User: The target is a NIL domain-containing protein from an unclassified Sphingopyxis: MTRQFRIVAYPDPQTLPRIIGVFAQRSLIPATLAARLCDGMVQIEVGFDDLDPATAAIVTAKLHEAVLVASARCDVIENAEDGCGAPATPTAAAA
The starting antibody Fv, numbered sequentially along its heavy (H:) and light (L:) chains: VH: QVQLQQSGAELVRPGTSVKVSCKASGYSFSLFDMEWIKQRPGQGLEWIGVIRLAADTINYNEKFRVKATLTADKSSSTAYMQLSSLTSDDSAVYFCARVGFNYWGQGTLVTVSA VL: DIVMTQAAPSVPVTPGESVSISCRSSKSLVDDEGETMLFWFLQRPGQSPQVLIYRVSYRSSGVPDRFSGSGSGTAFTLRISRVEAEDVGVYYCMQLNKKSGTFGSGTRLEIK

Advisor: All structures and binding effects here are computed; none is measured.

User: If H:S28A were built, would it beat the starting design, our reference?

Advisor: Probably not; they are predicted to be even. H:Ser28 in CDR-H1 hydrogen-bonds to target Arg6, which alanine only grazes, so that bond seems dispensable.

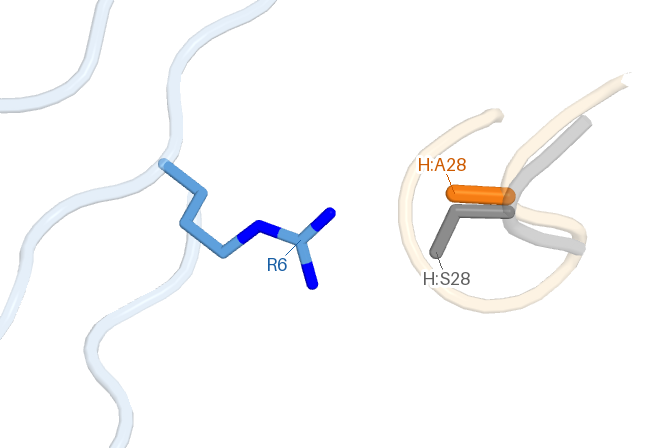
H:S28A beside target Arg6, with the old side chain gray, the new one orange and target residues blue. Each close-up shows one of several predicted models, with close polar atoms joined by dashes; the text follows the consensus of the predictions, so the two can differ.

User: How does H:S30R affect the bound state?

Advisor: Its predicted stability is about the same. A backbone hydrogen bond with target Arg73 gives way to two positive charges sitting close together, at no evident cost.

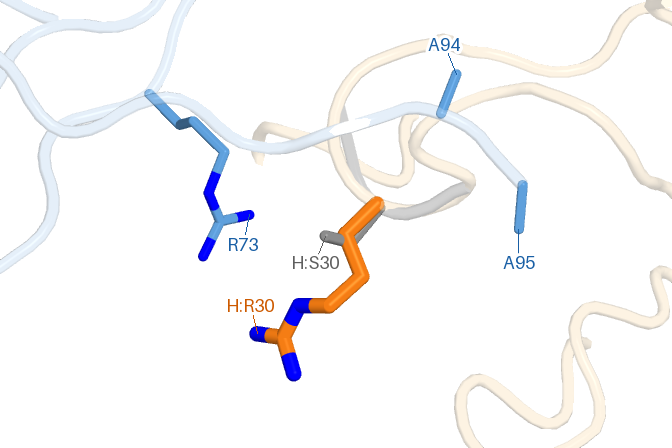
H:S30R near target Arg73.

User: If we make L:Y58Q, do we lose affinity?

Advisor: No, predicted affinity holds. L:Tyr58 in CDR-L2 hydrogen-bonds to target Asp12, while glutamine hardly reaches it. Perhaps the salt bridge from L:Arg55 suffices there.

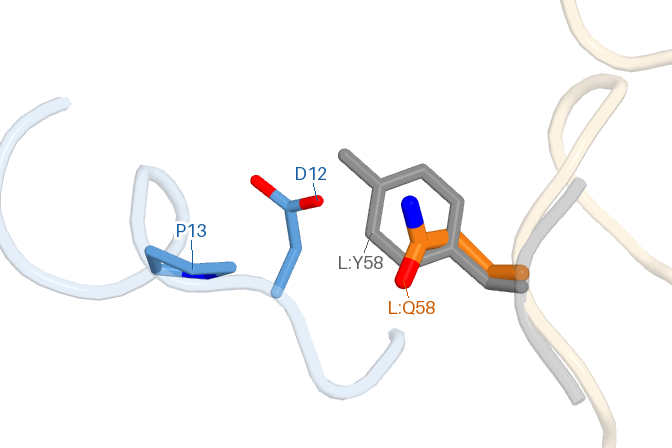
L:Y58Q with target Asp12 and Pro13.

User: Would H:N102H outcompete the reference?

Advisor: Plausibly yes; it is predicted to bind better and becomes the reference. This CDR-H3 position trades a hydrogen bond to the target Asp39 backbone for packing against Gly40 and Met41. Salt bridges also appear from H:Arg98 to target Asp39 and from L:Glu33 to target Arg18, so the benefit may be indirect.

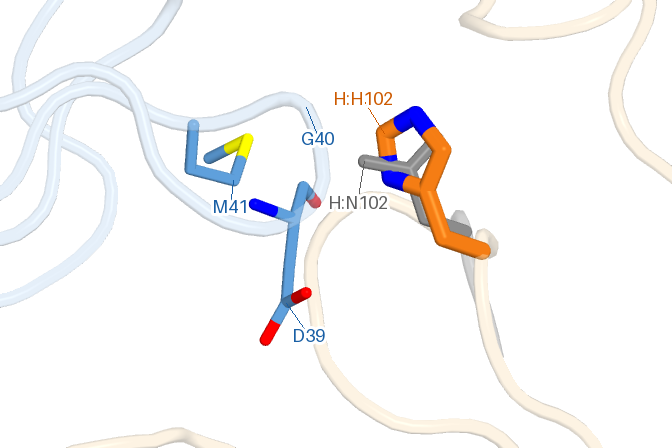
H:N102H with target Asp39, Gly40 and Met41.

User: I only have budget for improvements. Does L:F39I qualify?

Advisor: It doesn't; predicted binding goes down. L:Phe39 in CDR-L1 rests against target Tyr10, and the shorter isoleucine makes no lasting contact, suggesting that the ring's reach matters. The H:Arg98 salt bridge also disappears.

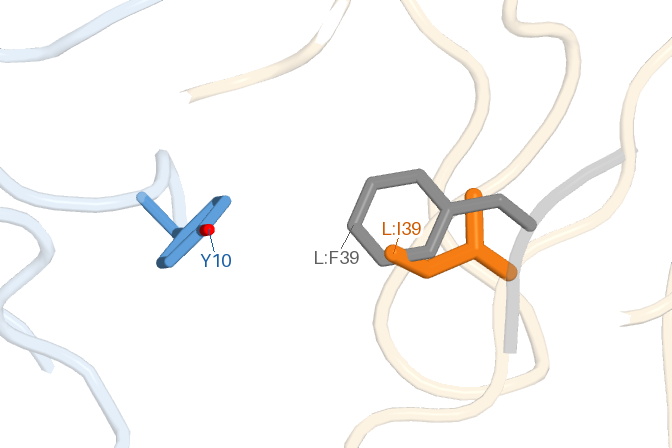
L:F39I with target Tyr10.

User: Would H:R98N, once built, beat the reference?

Advisor: Probably not; it is predicted to fall far short. Neutral, shorter asparagine cannot reproduce this CDR-H3 arginine's salt bridge to target Asp39. No reliable pose emerges, so that explanation is tentative; the arginine might also support its own loop.

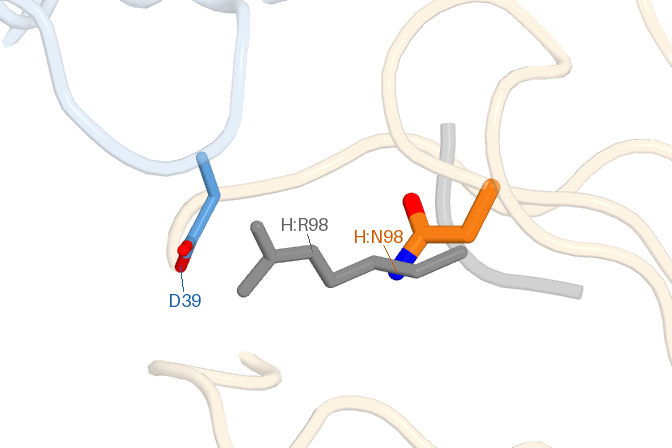
H:R98N with target Asp39.

User: What does H:F32W do to the bound state?

Advisor: It is essentially unaltered in the predictions. H:Phe32 in CDR-H1 lies against target Val8 and Gln43. Tryptophan keeps both and reaches Met41, so a larger ring fits without clear benefit.

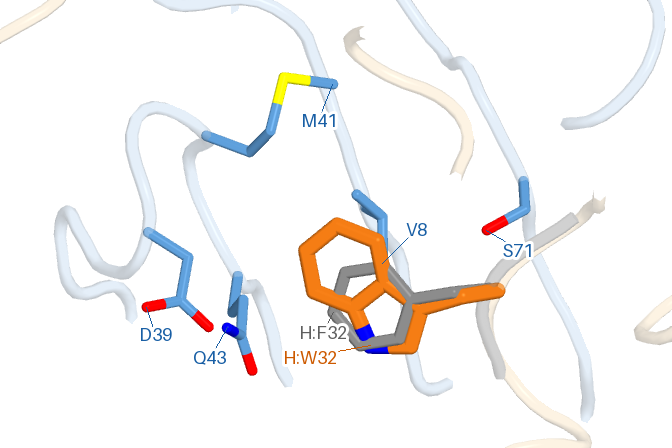
H:F32W with target Val8, Met41 and Gln43.

User: Do we lose affinity with H:L31H and L:K98F together?

Advisor: Yes, predicted affinity falls steeply. H:Leu31 nestles among target Arg6, Val8 and Arg73, while L:Lys98 in CDR-L3 hydrogen-bonds to the backbone of target His64, Ala66 and Val69. Histidine is more polar than leucine, and phenylalanine's side chain donates no hydrogen bonds. Either could be responsible, and the new pose is too uncertain to interpret.

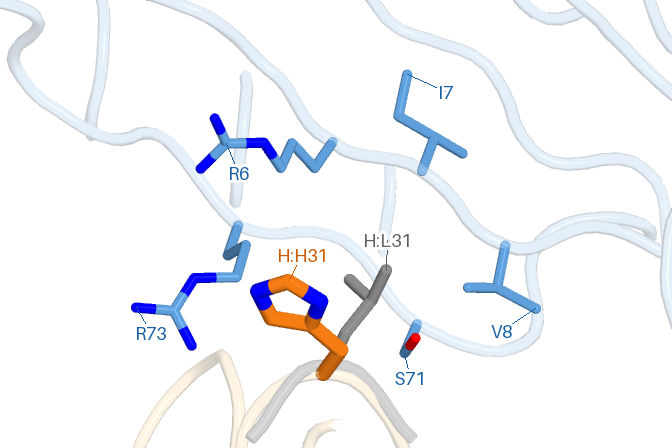
H:L31H with target Arg6, Val8, Ser71 and Arg73.

User: Would H:D33H outcompete the reference?

Advisor: No, it is predicted to lose. H:Asp33 in CDR-H1 only brushes target Ala70 and Ser71. Histidine presses against Ala70, but H:Val99 loses its contact there and the H:Arg98 salt bridge goes. The ring may crowd its neighbours.

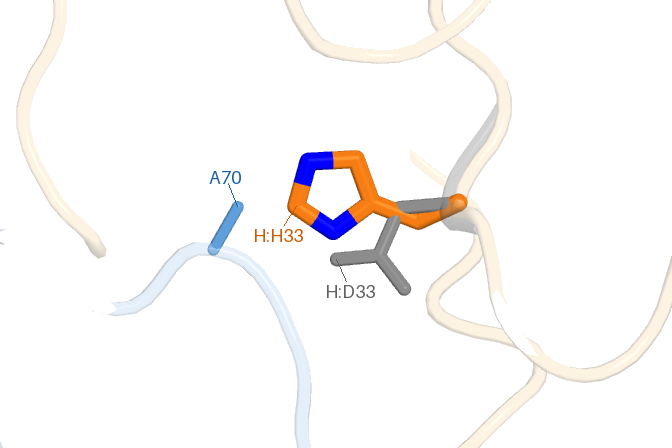
H:D33H at target Ala70, with the old binder overlaid on the new pose.

User: Does H:D33N qualify for my budget?

Advisor: It qualifies; predicted binding goes up, making this the reference. Asparagine hydrogen-bonds to the target Ala70 backbone. It is about the size of aspartate but uncharged and able to donate a hydrogen bond, which probably suits this spot.

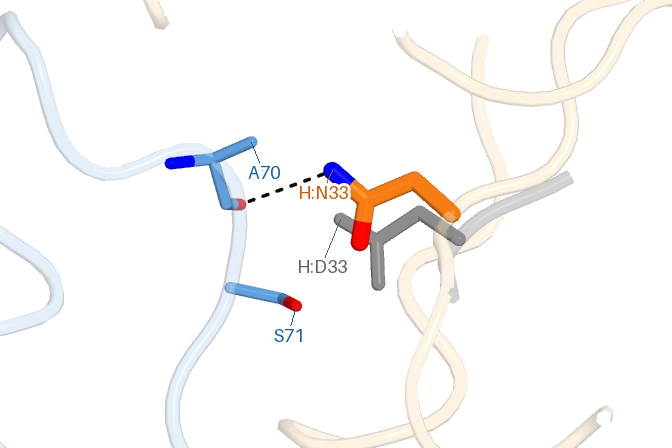
H:D33N with target Ala70 and Ser71.

User: Assuming L:E35I were built, would it beat the reference?

Advisor: Probably not; they are predicted to tie. L:Glu35 in CDR-L1 forms a salt bridge with target Arg18 but sits near the negative Asp12. Isoleucine gives up both and packs against target Arg18, Val67 and Leu68. The lost attraction and relieved repulsion may cancel.

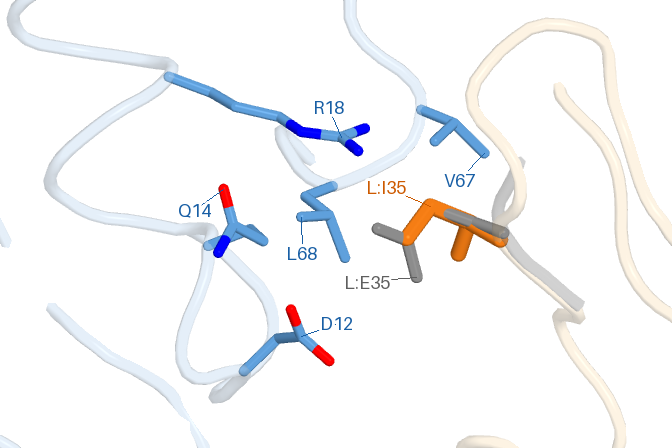
L:E35I with target Asp12, Arg18, Val67 and Leu68.

User: How would you characterise the impact of H:H102G with L:Y58R?

Advisor: The bound state is predicted to be stabilised, and this design becomes the reference. L:Arg58 turns a hydrogen bond with target Asp12 into a salt bridge and still touches Pro13. H:Gly102 gives up histidine's contact with target Asp39, while H:Val2 gains one and H:Arg98 bonds to the Asp39 backbone. Charge pairing or extra room could explain the gain; neither mutation is tested alone.

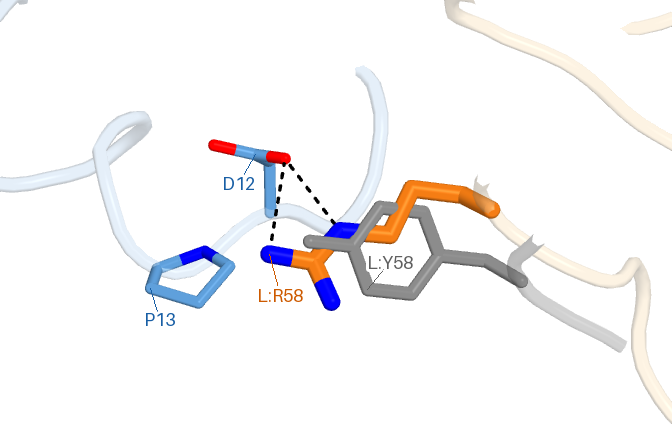
L:Y58R with target Asp12 and Pro13.

User: If we make H:F32I and L:E35Y, do we lose affinity?

Advisor: Yes, the predicted drop is large. H:Ile32 keeps target Val8 but loses Met41 and Gln43. L:Tyr35 lies against target Val67 and Leu68 without the Arg18 salt bridge. Since L:E35I shed that bridge harmlessly, I suspect the missing ring at H:32, though tyrosine's bulk could also matter.

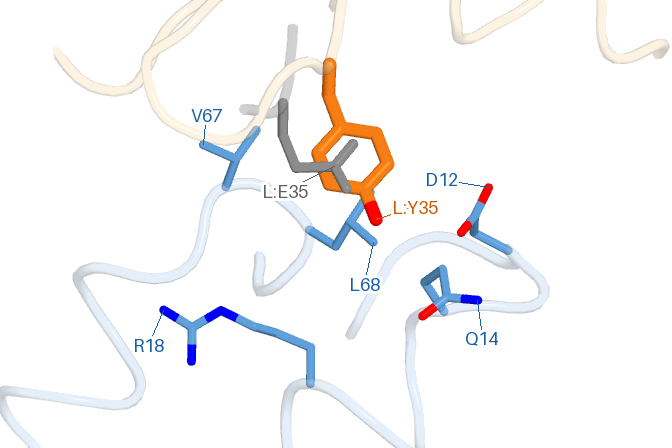
L:E35Y with target Arg18, Val67 and Leu68.

User: Would H:F32Y with L:V30D outcompete the reference?

Advisor: Plausibly yes; predicted binding improves, and it becomes the reference. H:Tyr32 keeps a ring against target Val8 and Met41 and adds a hydrogen bond to Gln43. Position L:30 in CDR-L1 makes no persistent target contact before or after. The hydroxyl is the visible explanation, but an indirect effect of L:Asp30 remains possible.

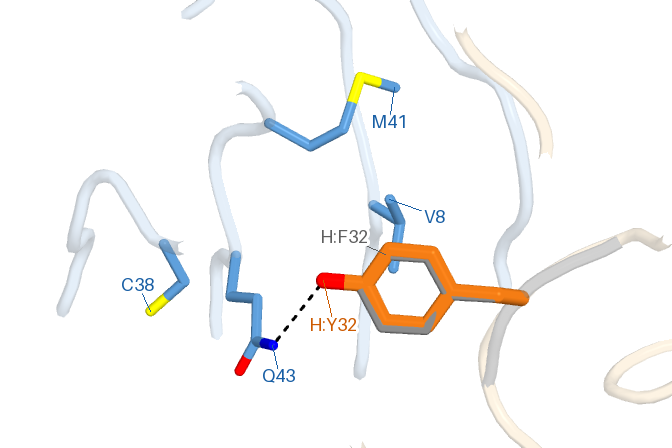
H:F32Y with target Val8, Met41 and Gln43.

User: Does H:N33E with H:V99F earn a place in my budget?

Advisor: It doesn't; predicted binding goes far down. H:Glu33 loses the hydrogen bond to target Ala70. H:Val99 in CDR-H3 rests on that same alanine, whereas phenylalanine also reaches target Tyr10, Met41, Leu68 and Val69. The pose shifts and H:Ser30 loses its bonds to target Arg73, suggesting the pair is too bulky.

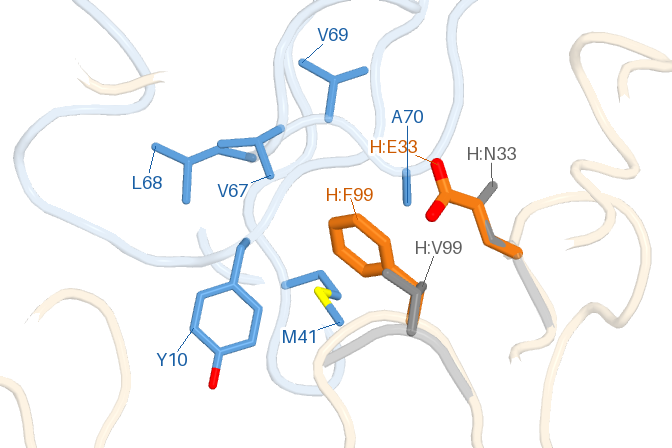
H:V99F and H:N33E near target Tyr10, Met41 and Ala70, with the old binder overlaid on the new pose.

User: Would a design with L:M37Y and L:R55F beat the reference?

Advisor: Probably not; it is predicted to fall short. In CDR-L1, L:Tyr37 keeps methionine's contact with target Val67 but loses Tyr10. In CDR-L2, L:Phe55 meets target Tyr10, Val67 and Leu68 but gives up the Asp12 salt bridge. The new packing apparently fails to compensate, though the mutations cannot be judged separately.

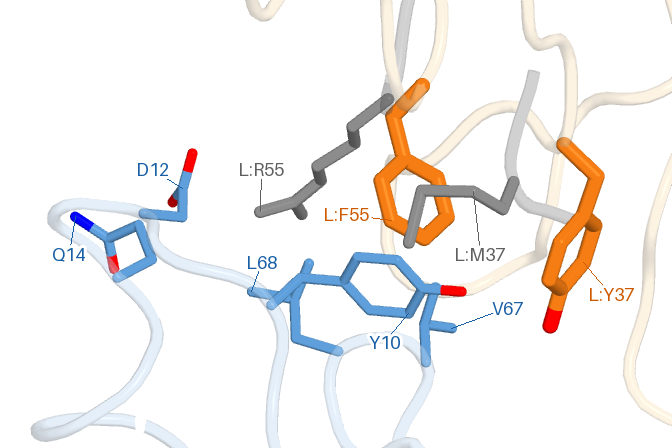
L:R55F and L:M37Y with target Tyr10, Asp12, Val67 and Leu68.

User: What do H:N33R and H:Y103K do to the bound state?

Advisor: It is predicted to be strongly destabilised. H:Arg33 leaves target Ala70 for the backbone of His64, Ala66, Val67 and Val69, much of which L:Lys98 binds in the reference. In CDR-H3, H:Lys103 loses tyrosine's contact with target Asp39, despite its complementary charge. The pose shifts and the bonds from H:Ser30 to target Arg73 break; either mutation could contribute.

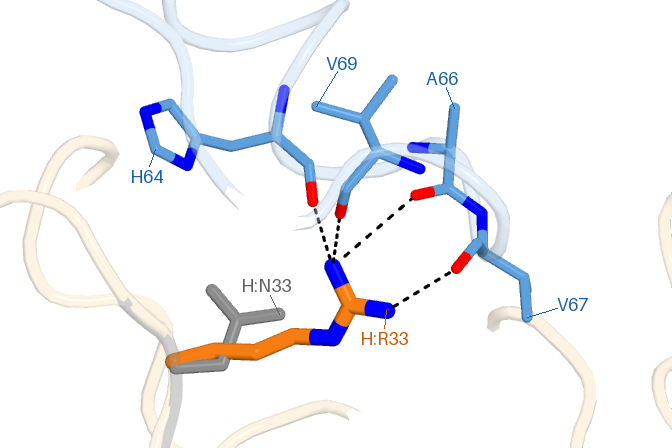
H:N33R with target His64, Ala66, Val67 and Val69, the old binder overlaid on the new pose.

User: If we make H:N33Y, do we lose affinity?

Advisor: Yes, predicted affinity falls sharply. Tyrosine hydrogen-bonds to target His64 and touches Ala70 and Ser71, but the Ala70 backbone bond goes. H:Tyr32 also loses target Met41, and H:Arg98 its bond to the Asp39 backbone. Like the other large residues tried here, it probably disturbs the surrounding fit.

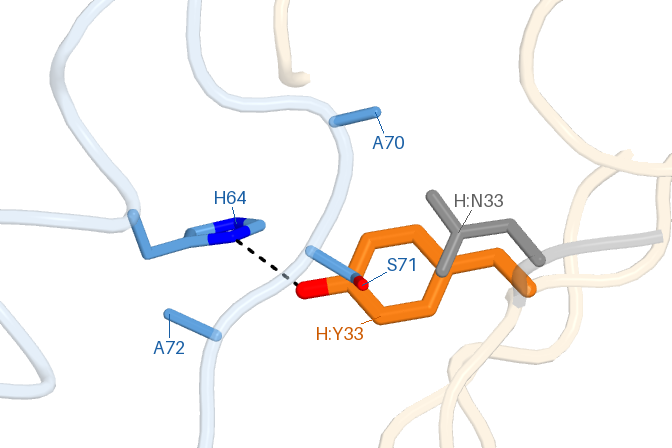
H:N33Y with target His64, Ala70 and Ser71.

User: Which design is best overall, and what does this target want?

Advisor: The best carries H:F32Y, H:D33N, H:N102G, L:V30D and L:Y58R. It is predicted to bind far better than the start, with a confidently modelled interface.

Its sequence is: VH: QVQLQQSGAELVRPGTSVKVSCKASGYSFSLYNMEWIKQRPGQGLEWIGVIRLAADTINYNEKFRVKATLTADKSSSTAYMQLSSLTSDDSAVYFCARVGFGYWGQGTLVTVSA VL: DIVMTQAAPSVPVTPGESVSISCRSSKSLDDDEGETMLFWFLQRPGQSPQVLIYRVSRRSSGVPDRFSGSGSGTAFTLRISRVEAEDVGVYYCMQLNKKSGTFGSGTRLEIK

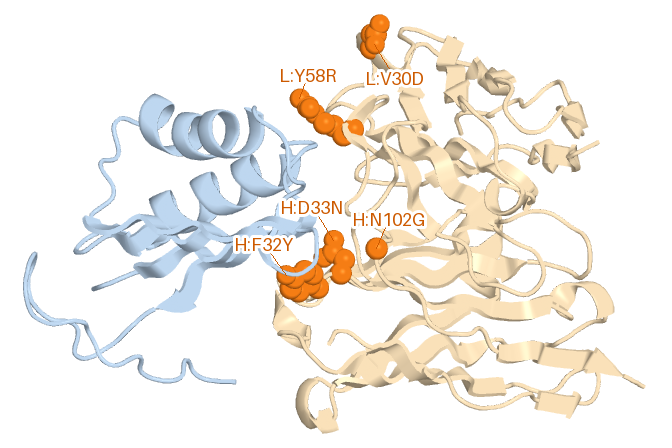
The final complex, with the target pale blue, the binder pale orange and side chains that differ from the start as orange spheres.

The predictions favor a compact, neutral hydrogen-bond donor, H:Asn33, against the target Ala70 backbone. They favor a ring at H:32 over target Val8 and Met41, probably tyrosine for its bond to Gln43, along with H:Arg98 beside target Asp39 and L:Phe39 against target Tyr10.

Paired mutations give less certain support for positive charges at L:55 and L:58 around target Asp12, hydrophobic packing from H:Leu31, H:Val99 and L:Met37, H:Tyr103 against target Asp39, and L:Lys98 bonding to the target backbone. H:28, H:30 and L:35 tolerate the single mutations tried, and H:102 apparently needs no side chain.

The predictions argue against bulk or charge at H:33 and against shortening H:Arg98 or L:Phe39. Extra contacts are a poor guide when they displace the existing ones.